Side-chain changes in an antibody Fv against a carrier domain protein

A glycine, set in a loop between a valine and a leucine, offered its bare backbone in the midst of a site rich in acidic side chains. The site belonged to a carrier domain-containing protein from the Rhizobium/Agrobacterium group, and the binder was an antibody Fv. All structures and binding effects described here came from computation, and none was measured.

Target sequence: MRPAEREVVFSKRALAATITGIDSDDGADDMIVGLSLGEAILFVAEEAGIGASNAHVSYGESRTLSYTDCLSVYRDFGLSLKADAKS

Starting Fv: VH: QVQLVQSGAEVKKPGASVKVSCKASGYTFRGNLLNWMRQAPGQGLEWMGWIGSSFSFAKYADKFQGRVTFTLDTSISTAYMELSRLRSDDTAVYYCARDSSTTLGIEYWGQGTLVTVSS VL: DVVMTQSPLSLPVTLGQPASISCRSSQSLLDADGNLPLHWYLQKPGQSPQLLIYKASNRASGVPDRFSGSGSGTDFTLKISRVEAEDVGVYYCMQNLLSPFTFGQGTKLEIK

The predicted pose of the binder on its target:
Amino acid sequence: MRPAEREVVFSKRALAATITGIDSDDGADDMIVGLSLGEAILFVAEEAGIGASNAHVSYGESRTLSYTDCLSVYRDFGLSLKADAKS
Amino acid sequence: QVQLVQSGAEVKKPGASVKVSCKASGYTFRGNLLNWMRQAPGQGLEWMGWIGSSFSFAKYADKFQGRVTFTLDTSISTAYMELSRLRSDDTAVYYCARDSSTTLGIEYWGQGTLVTVSS
Amino acid sequence: DVVMTQSPLSLPVTLGQPASISCRSSQSLLDADGNLPLHWYLQKPGQSPQLLIYKASNRASGVPDRFSGSGSGTDFTLKISRVEAEDVGVYYCMQNLLSPFTFGQGTKLEIK
């Protein structure tokens, strides 16, 4: 993911997002709704743990982030995303 | 079979704090959001926020920001909601409830905890 | 915030007759994956809310087939084809597309 693309994703962090492909402790694929894109990126990067390699985050009109996309945005903007979640 | 069992009813004075517990069985906290709602007597349901699993990642409704704290103790499978600086209009039944990856809704509800705030 | 508006707020019904409850959202509830995170709950007297209909039109486990949900975008409907005495309580719609998650005001169903 190019630096400019990560900035565009960060700028859209308030949009509604859906996580798919998260493994739970029960081993079933999970879907989570009700998060912002920023919160979903944080969840994938920090909460999802070992099973997150299949995770995808969908937002806006047909936009999708892979697990590695989320990590790329998190690397650049993780502190900023955490600051927004806490405020 | 997922179960959420909440702590018993509480009576508090204005200005005090209350801490409601929610013990989970039949699942882990991982991969789900645990929500907190309340319902004042004769009124509708109001969402207070949610907490994510092991990293204390929480979202609070603006109305409660600064007065409510959600925590987890995963070693005893228990979530907590603490509400401070209580007012008489905080009198309500408080619920913990978990989302579901199958329905996407808030599917599993605790029995509720009545908190009465009276002078 | 997404405002959820229910009508009617009070619904007296004769046993065995149909009932219909409307829920309108202030914005579309269609998510990026094509889901509609709009859910219906029944709170029977003295009980916790229980999930009745999820994703606008799907019955939760154990819910009788006299209950059905429909709608899209911003307009949603819960129908009961033949009201029974056990259906008494308060019905809520709820959206969890966007924080804060919001409920409708509730519709109190009573037998005439």
């Amino acid at each position: 993911m190019r630096p400019a693309e990560r900035e565009v994703v960060f700028s859209k962090r308030a949009l509604a997002a859906t996580i798919t492909g998260i493994d739970s402790d029960d081993g079933a694929d999970d879907m989570i709704v009700g998060l912002s894109l920023g919160e979903a990126i944080l969840f994938v990067a920090e909460e999802a743990g070992i099973g997150a390699s299949n995770a995808h985050v969908s937002y806006g009109e047909s936009r999708t982030l892979s697990y590695t996309d989320c990590l790329s945005v998190y690397r650049d903007f993780g502190l900023s995303l955490k600051a927004d979640a806490k405020s | 079979q997922v179960q959420l069992v909440q702590s018993g009813a509480e009576v508090k004075k204005p200005g005090a704090s209350v801490k409601v517990s929610c013990k989970a069985s039949g699942y882990t906290f991982r991969g789900n959001l645990l929500n907190w709602m309340r319902q004042a007597p004769g009124q509708g349901l109001e969402w207070m926020g949610w907490i994510g699993s092991s990293f204390s990642f929480a979202k609070y409704a603006d109305k409660f920001q600064g007065r409510v704290t959600f925590t987890l103790d995963t070693s005893i499978s228990t979530a907590y909601m603490e509400l401070s600086r209580l007012r008489s209009d905080d009198t309500a039944v408080y619920y913990c409830a978990r989302d579901s990856s199958t329905t996407l809704g808030i599917e599993y509800w605790g029995q509720g905890t009545l908190v009465t705030v009276s002078s | 915030d997404v405002v959820m508006t229910q009508s009617p707020l009070s619904l007296p019904v004769t046993l065995g007759q149909p009932a219909s409850i409307s829920c309108r959202s202030s914005q579309s509830l269609l998510d990026a994956d094509g889901n509609l995170p709009l859910h219906w709950y029944l709170q029977k007297p003295g009980q916790s809310p229980q999930l009745l209909i999820y994703k606008a039109s799907n019955r939760a486990s154990g819910v009788p087939d006299r209950f059905s949900g429909s709608g899209s975008g911003t307009d949603f409907t819960l129908k009961i084809s033949r009201v029974e005495a056990e259906d008494v309580g308060v019905y809520y719609c709820m959206q969890n597309l966007l924080s804060p998650f919001t409920f409708g005001q509730g519709t109190k169903l009573e037998i005439k």

The prefixes H: and L: mark the heavy and light chains, and target residues have no prefix. Numbering is sequential along each chain. Each round made one change to the baseline, the best design up to that point.

The first round made H:Arg30Lys in CDR-H1, where the arginine had hydrogen-bonded to the backbone of Ala48. Computed binding held about level, and the baseline stayed. The lysine only grazed Ser24 and Asp25, while L:Asp33 gained contact with Thr18. The lost hydrogen bond was probably worth little.

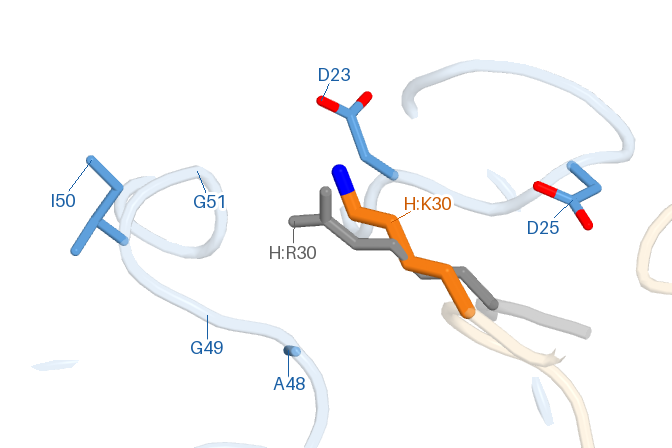
H:Arg30Lys near Asp25 and Ala48, with the old side chain in gray, the new one in orange and target residues in blue. The close-ups each come from a single predicted structure, whose polar contacts are dashed; a bond that most other predictions lack is treated as absent in the text.

L:Asn96Leu replaced a CDR-L3 residue whose main chain hydrogen-bonded to that of Gly34. The variant scored below the baseline and could not be placed reliably on the target. Leucine has the same backbone groups, so the asparagine side chain may have helped hold the loop in position for that bond.

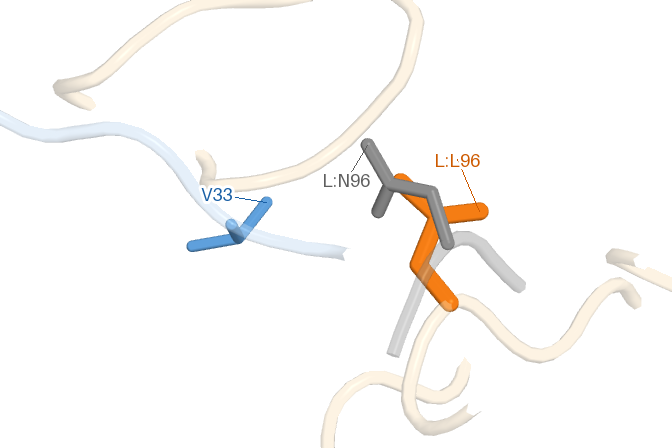
L:Asn96Leu beside the target's Val33.

In CDR-H2, H:Phe55Leu exchanged a ring with no consistent target contact for a smaller hydrophobic group. Computed binding was essentially unchanged, and the change was not kept. The leucine found no steady partner either, although L:Asp33 again met Thr18. An aromatic ring seemed unnecessary here.

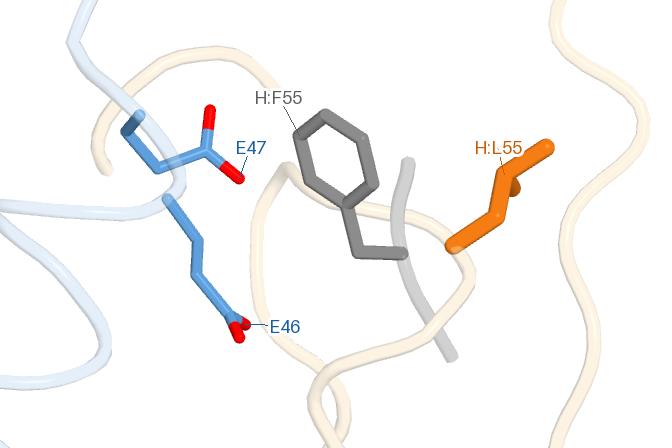
H:Phe55Leu near the target's Glu46 and Glu47.

H:Arg30Thr put a short, neutral residue in place of the arginine that reached the Ala48 backbone. It scored about even with the baseline, which was retained. The threonine brushed Asp23, Ser24 and Asp25, and the contact between L:Asp33 and Thr18 reappeared. Taken with the lysine result, this suggested that the position needed neither length nor positive charge.

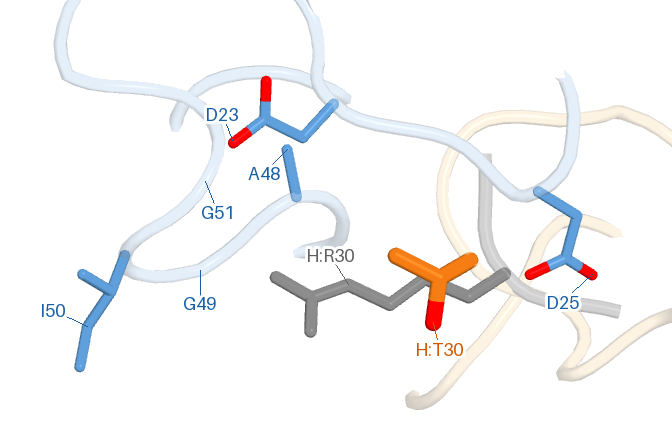
H:Arg30Thr with the target's Asp23, Asp25 and Ala48.

The next round made H:Lys59Asn in CDR-H2, where the lysine formed a salt bridge with Glu39 on a target helix. Computed binding went down, and no dependable arrangement of the complex emerged. Asparagine, shorter and uncharged, presumably could not replace the ion pair.

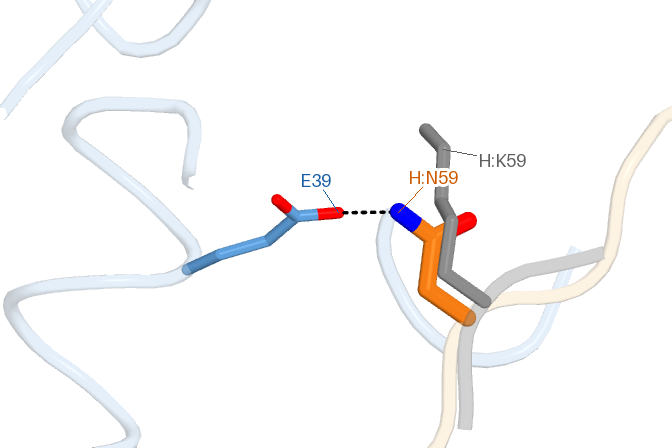
H:Lys59Asn opposite the target's Glu39.

L:Ala32Ile enlarged a CDR-L1 residue that rested against Ser58 and Tyr59 on a target strand. This variant scored far below the baseline, and its placement was uncertain. A space suited to a methyl group probably could not accept a bulky, branched side chain.

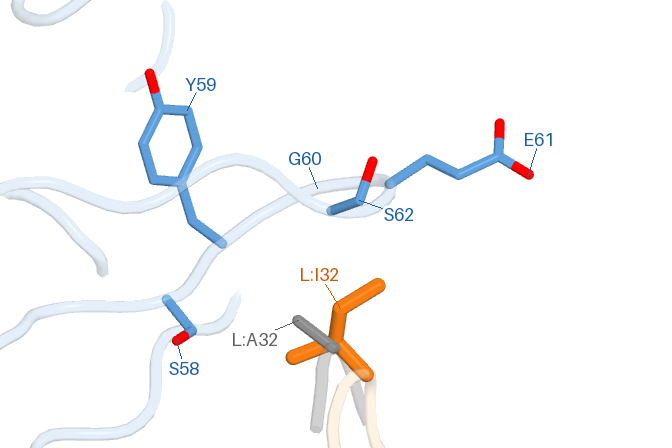
L:Ala32Ile beside the target's Ser58, Tyr59 and Gly60.

H:Phe55Asp introduced a negative charge at the CDR-H2 position where phenylalanine had no regular partner. Computed binding went down sharply, leaving no trustworthy model of the contacts. Since leucine had been tolerated, the likely causes were repulsion from nearby Glu46 and Glu47 or the loss of hydrophobic bulk that supported the loop.

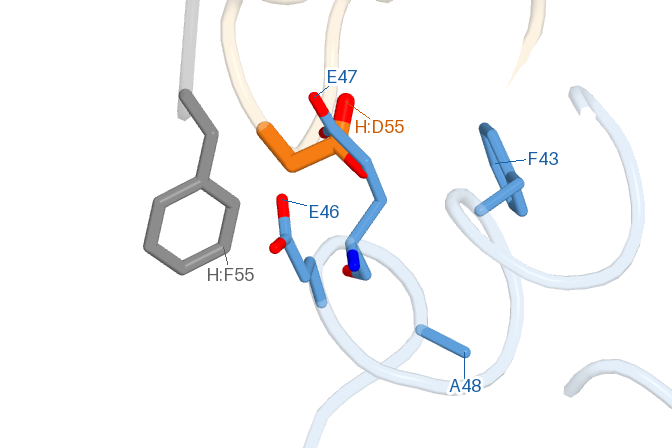
H:Phe55Asp, laid onto the earlier design's pose, near the target's Phe43, Glu46 and Glu47.

One residue along, H:Ser56Gly removed a side chain from a position that only skimmed Glu47. The design fell far below the baseline and had no well-defined position on the target. So faint a contact did not explain the loss, though glycine may have made CDR-H2 too flexible.

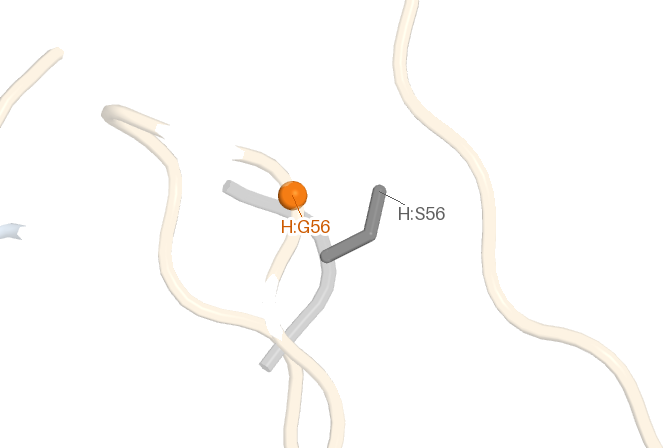
H:Ser56Gly, with no target residue close enough to be drawn.

H:Phe57Met altered the CDR-H2 residue that lay against Glu39, Leu42 and Glu47. Computed binding hardly moved, so phenylalanine stayed. The methionine touched Glu39, Leu42 and Phe43, and H:Leu33 picked up Leu35. A flexible hydrophobic chain apparently covered this helical surface about as well as a ring.

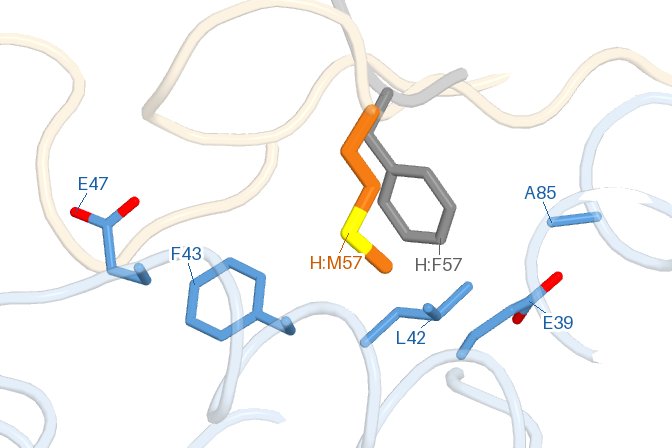
H:Phe57Met among the target's Glu39, Leu42, Phe43 and Glu47.

L:Asp33Glu added a methylene group to a CDR-L1 residue that hydrogen-bonded to Ser58. Computed binding went up markedly, and the variant became the baseline. The glutamate kept the hydrogen bond and also lay against Thr18, Thr20 and Ser58. Elsewhere, H:Arg30 met Ile50 and H:Leu33 met Leu35. With the charge unchanged, the gain probably came from reach, which let the side chain settle across the target's strands.

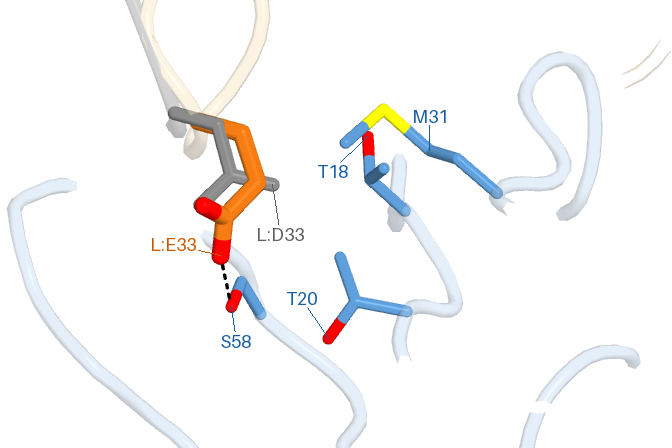
L:Asp33Glu with the target's Thr18, Thr20, Met31 and Ser58.

On that background, H:Asn32Lys replaced a CDR-H1 asparagine that hydrogen-bonded to Asp26. It scored above the baseline and was carried forward. The lysine ran alongside Asp26 and formed salt bridges with both Asp26 and Asp30. A positive charge likely complemented this acidic patch better than a neutral amide.

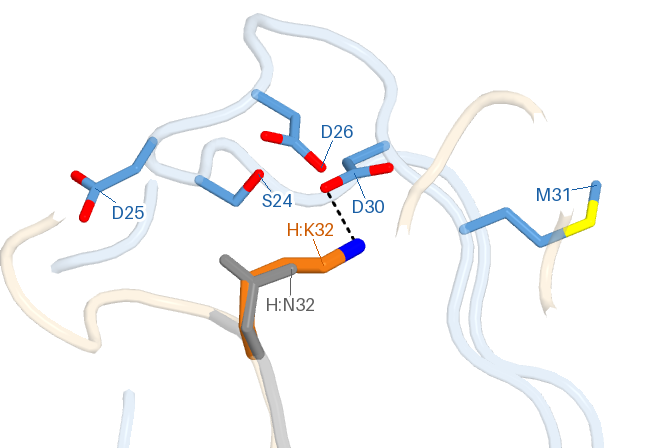
H:Asn32Lys near the target's Asp25, Asp26 and Asp30.

H:Gly52Leu added a side chain where CDR-H2 had made no lasting contact with the target. Computed binding went down. The leucine reached Ile32 and Phe43, and L:Ser99 gained a hydrogen bond to the Gly34 backbone. However, H:Thr28 lost its backbone hydrogen bond to Asp25, H:Leu33 left Leu35, and H:Trp50 left Glu39. The added bulk seemed to have shifted the interface at a net cost.

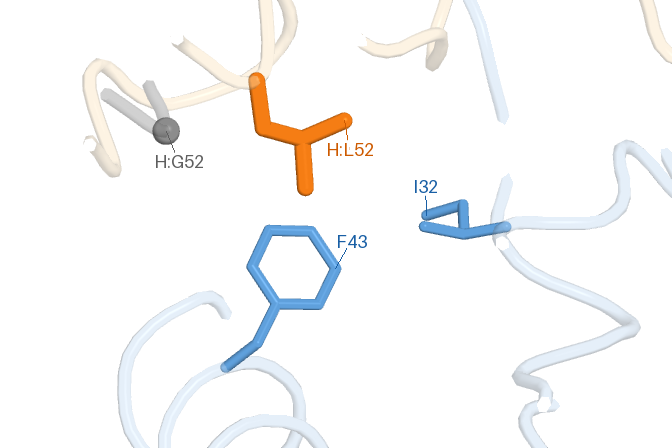
H:Gly52Leu beside the target's Ile32 and Phe43.

L:Ala32Asn placed a polar group where alanine sat against Ser58 and Tyr59. The result scored below the baseline. The asparagine kept both contacts and hydrogen-bonded to Thr18 and the Ser58 backbone, while H:Gln65 bonded to the backbone of Lys86. In exchange, L:Asp31 lost its bond to Thr18, and L:Glu33 no longer lay closely against Thr20 and Ser58. As with isoleucine, a larger residue appeared to crowd this spot.

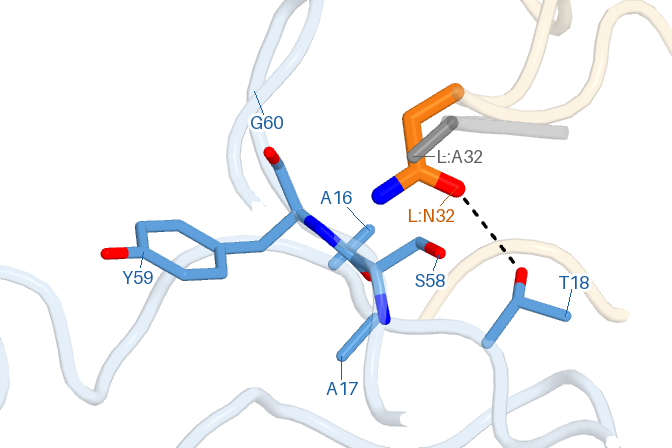
L:Ala32Asn with the target's Thr18, Ser58 and Tyr59.

In CDR-L3, L:Ser99Leu changed a serine in light contact with Gly34. Computed binding went down steeply, and the complex could not be modelled with confidence. There was probably too little room for leucine so close to the target's glycine loop.

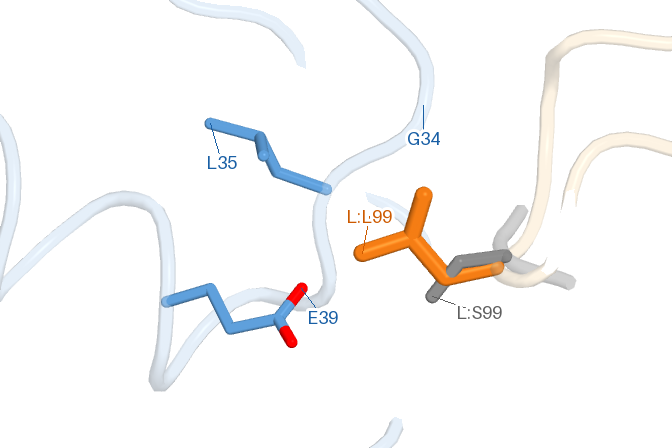
L:Ser99Leu near the target's Gly34, Leu35 and Glu39.

L:Pro37Leu replaced a CDR-L1 proline that just reached Val33. The variant scored above the baseline and took its place. The leucine made fuller contact with Val33, and L:Glu33 extended to Met31, although H:Trp50 lost touch with Glu39. Better burial of the valine was the likely reason, perhaps helped by freeing the backbone from the proline ring.

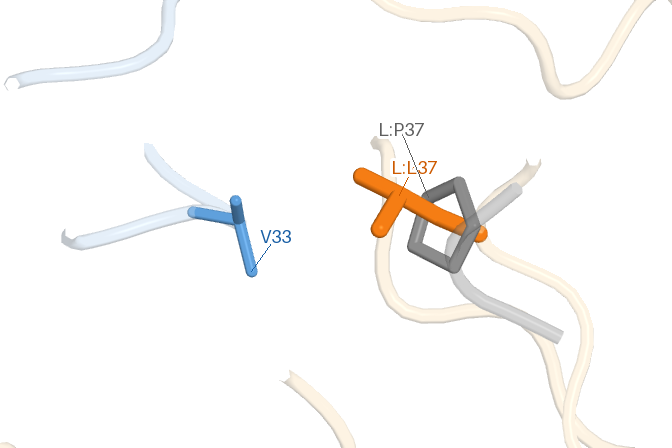
L:Pro37Leu beside the target's Val33.

The best design overall combined L:Asp33Glu, H:Asn32Lys and L:Pro37Leu. It scored far above the start in computed binding, and its interface was predicted with confidence.

Final Fv: VH: QVQLVQSGAEVKKPGASVKVSCKASGYTFRGKLLNWMRQAPGQGLEWMGWIGSSFSFAKYADKFQGRVTFTLDTSISTAYMELSRLRSDDTAVYYCARDSSTTLGIEYWGQGTLVTVSS VL: DVVMTQSPLSLPVTLGQPASISCRSSQSLLDAEGNLLLHWYLQKPGQSPQLLIYKASNRASGVPDRFSGSGSGTDFTLKISRVEAEDVGVYYCMQNLLSPFTFGQGTKLEIK

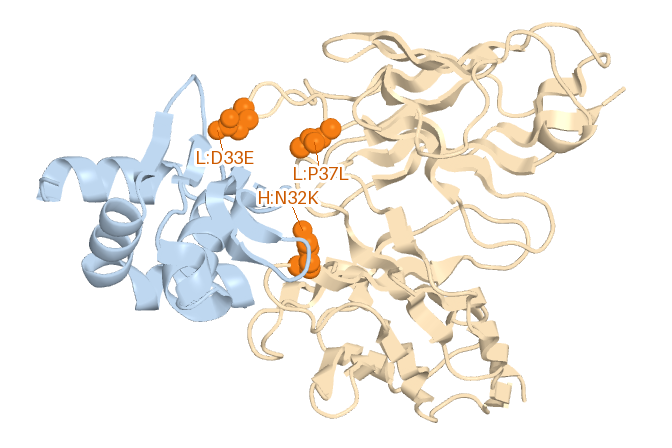
The whole final complex, with the target in pale blue, the binder in pale orange and the side chains that differ from the start as orange spheres.

Against this target, the predictions favored positive charges placed directly opposite acids: H:Lys32 at Asp26 and Asp30, and H:Lys59 at Glu39. They also favored hydrophobic cover, with L:Leu37 on Val33 and either phenylalanine or methionine at H:57 over Leu42. On the strands bearing Thr18, Thr20 and Ser58, the preferred pairing was a long glutamate at L:33 beside a small alanine at L:32, while L:Asn96 held the backbone of Gly34. Other modelled contacts were never varied, including H:Thr28 with Asp25, H:Arg98 with Asp26, H:Ser53 with Glu47, and H:Leu104 with Met31 and Val33.

Position H:30 accepted arginine, lysine or threonine, and H:55 accepted either hydrophobic residue tried. The predictions disfavored larger side chains at L:32, L:99 and H:52, even where these made new contacts. They also went against aspartate at H:55 near the acidic helix, glycine at H:56, leucine at L:96 and an uncharged asparagine at H:59.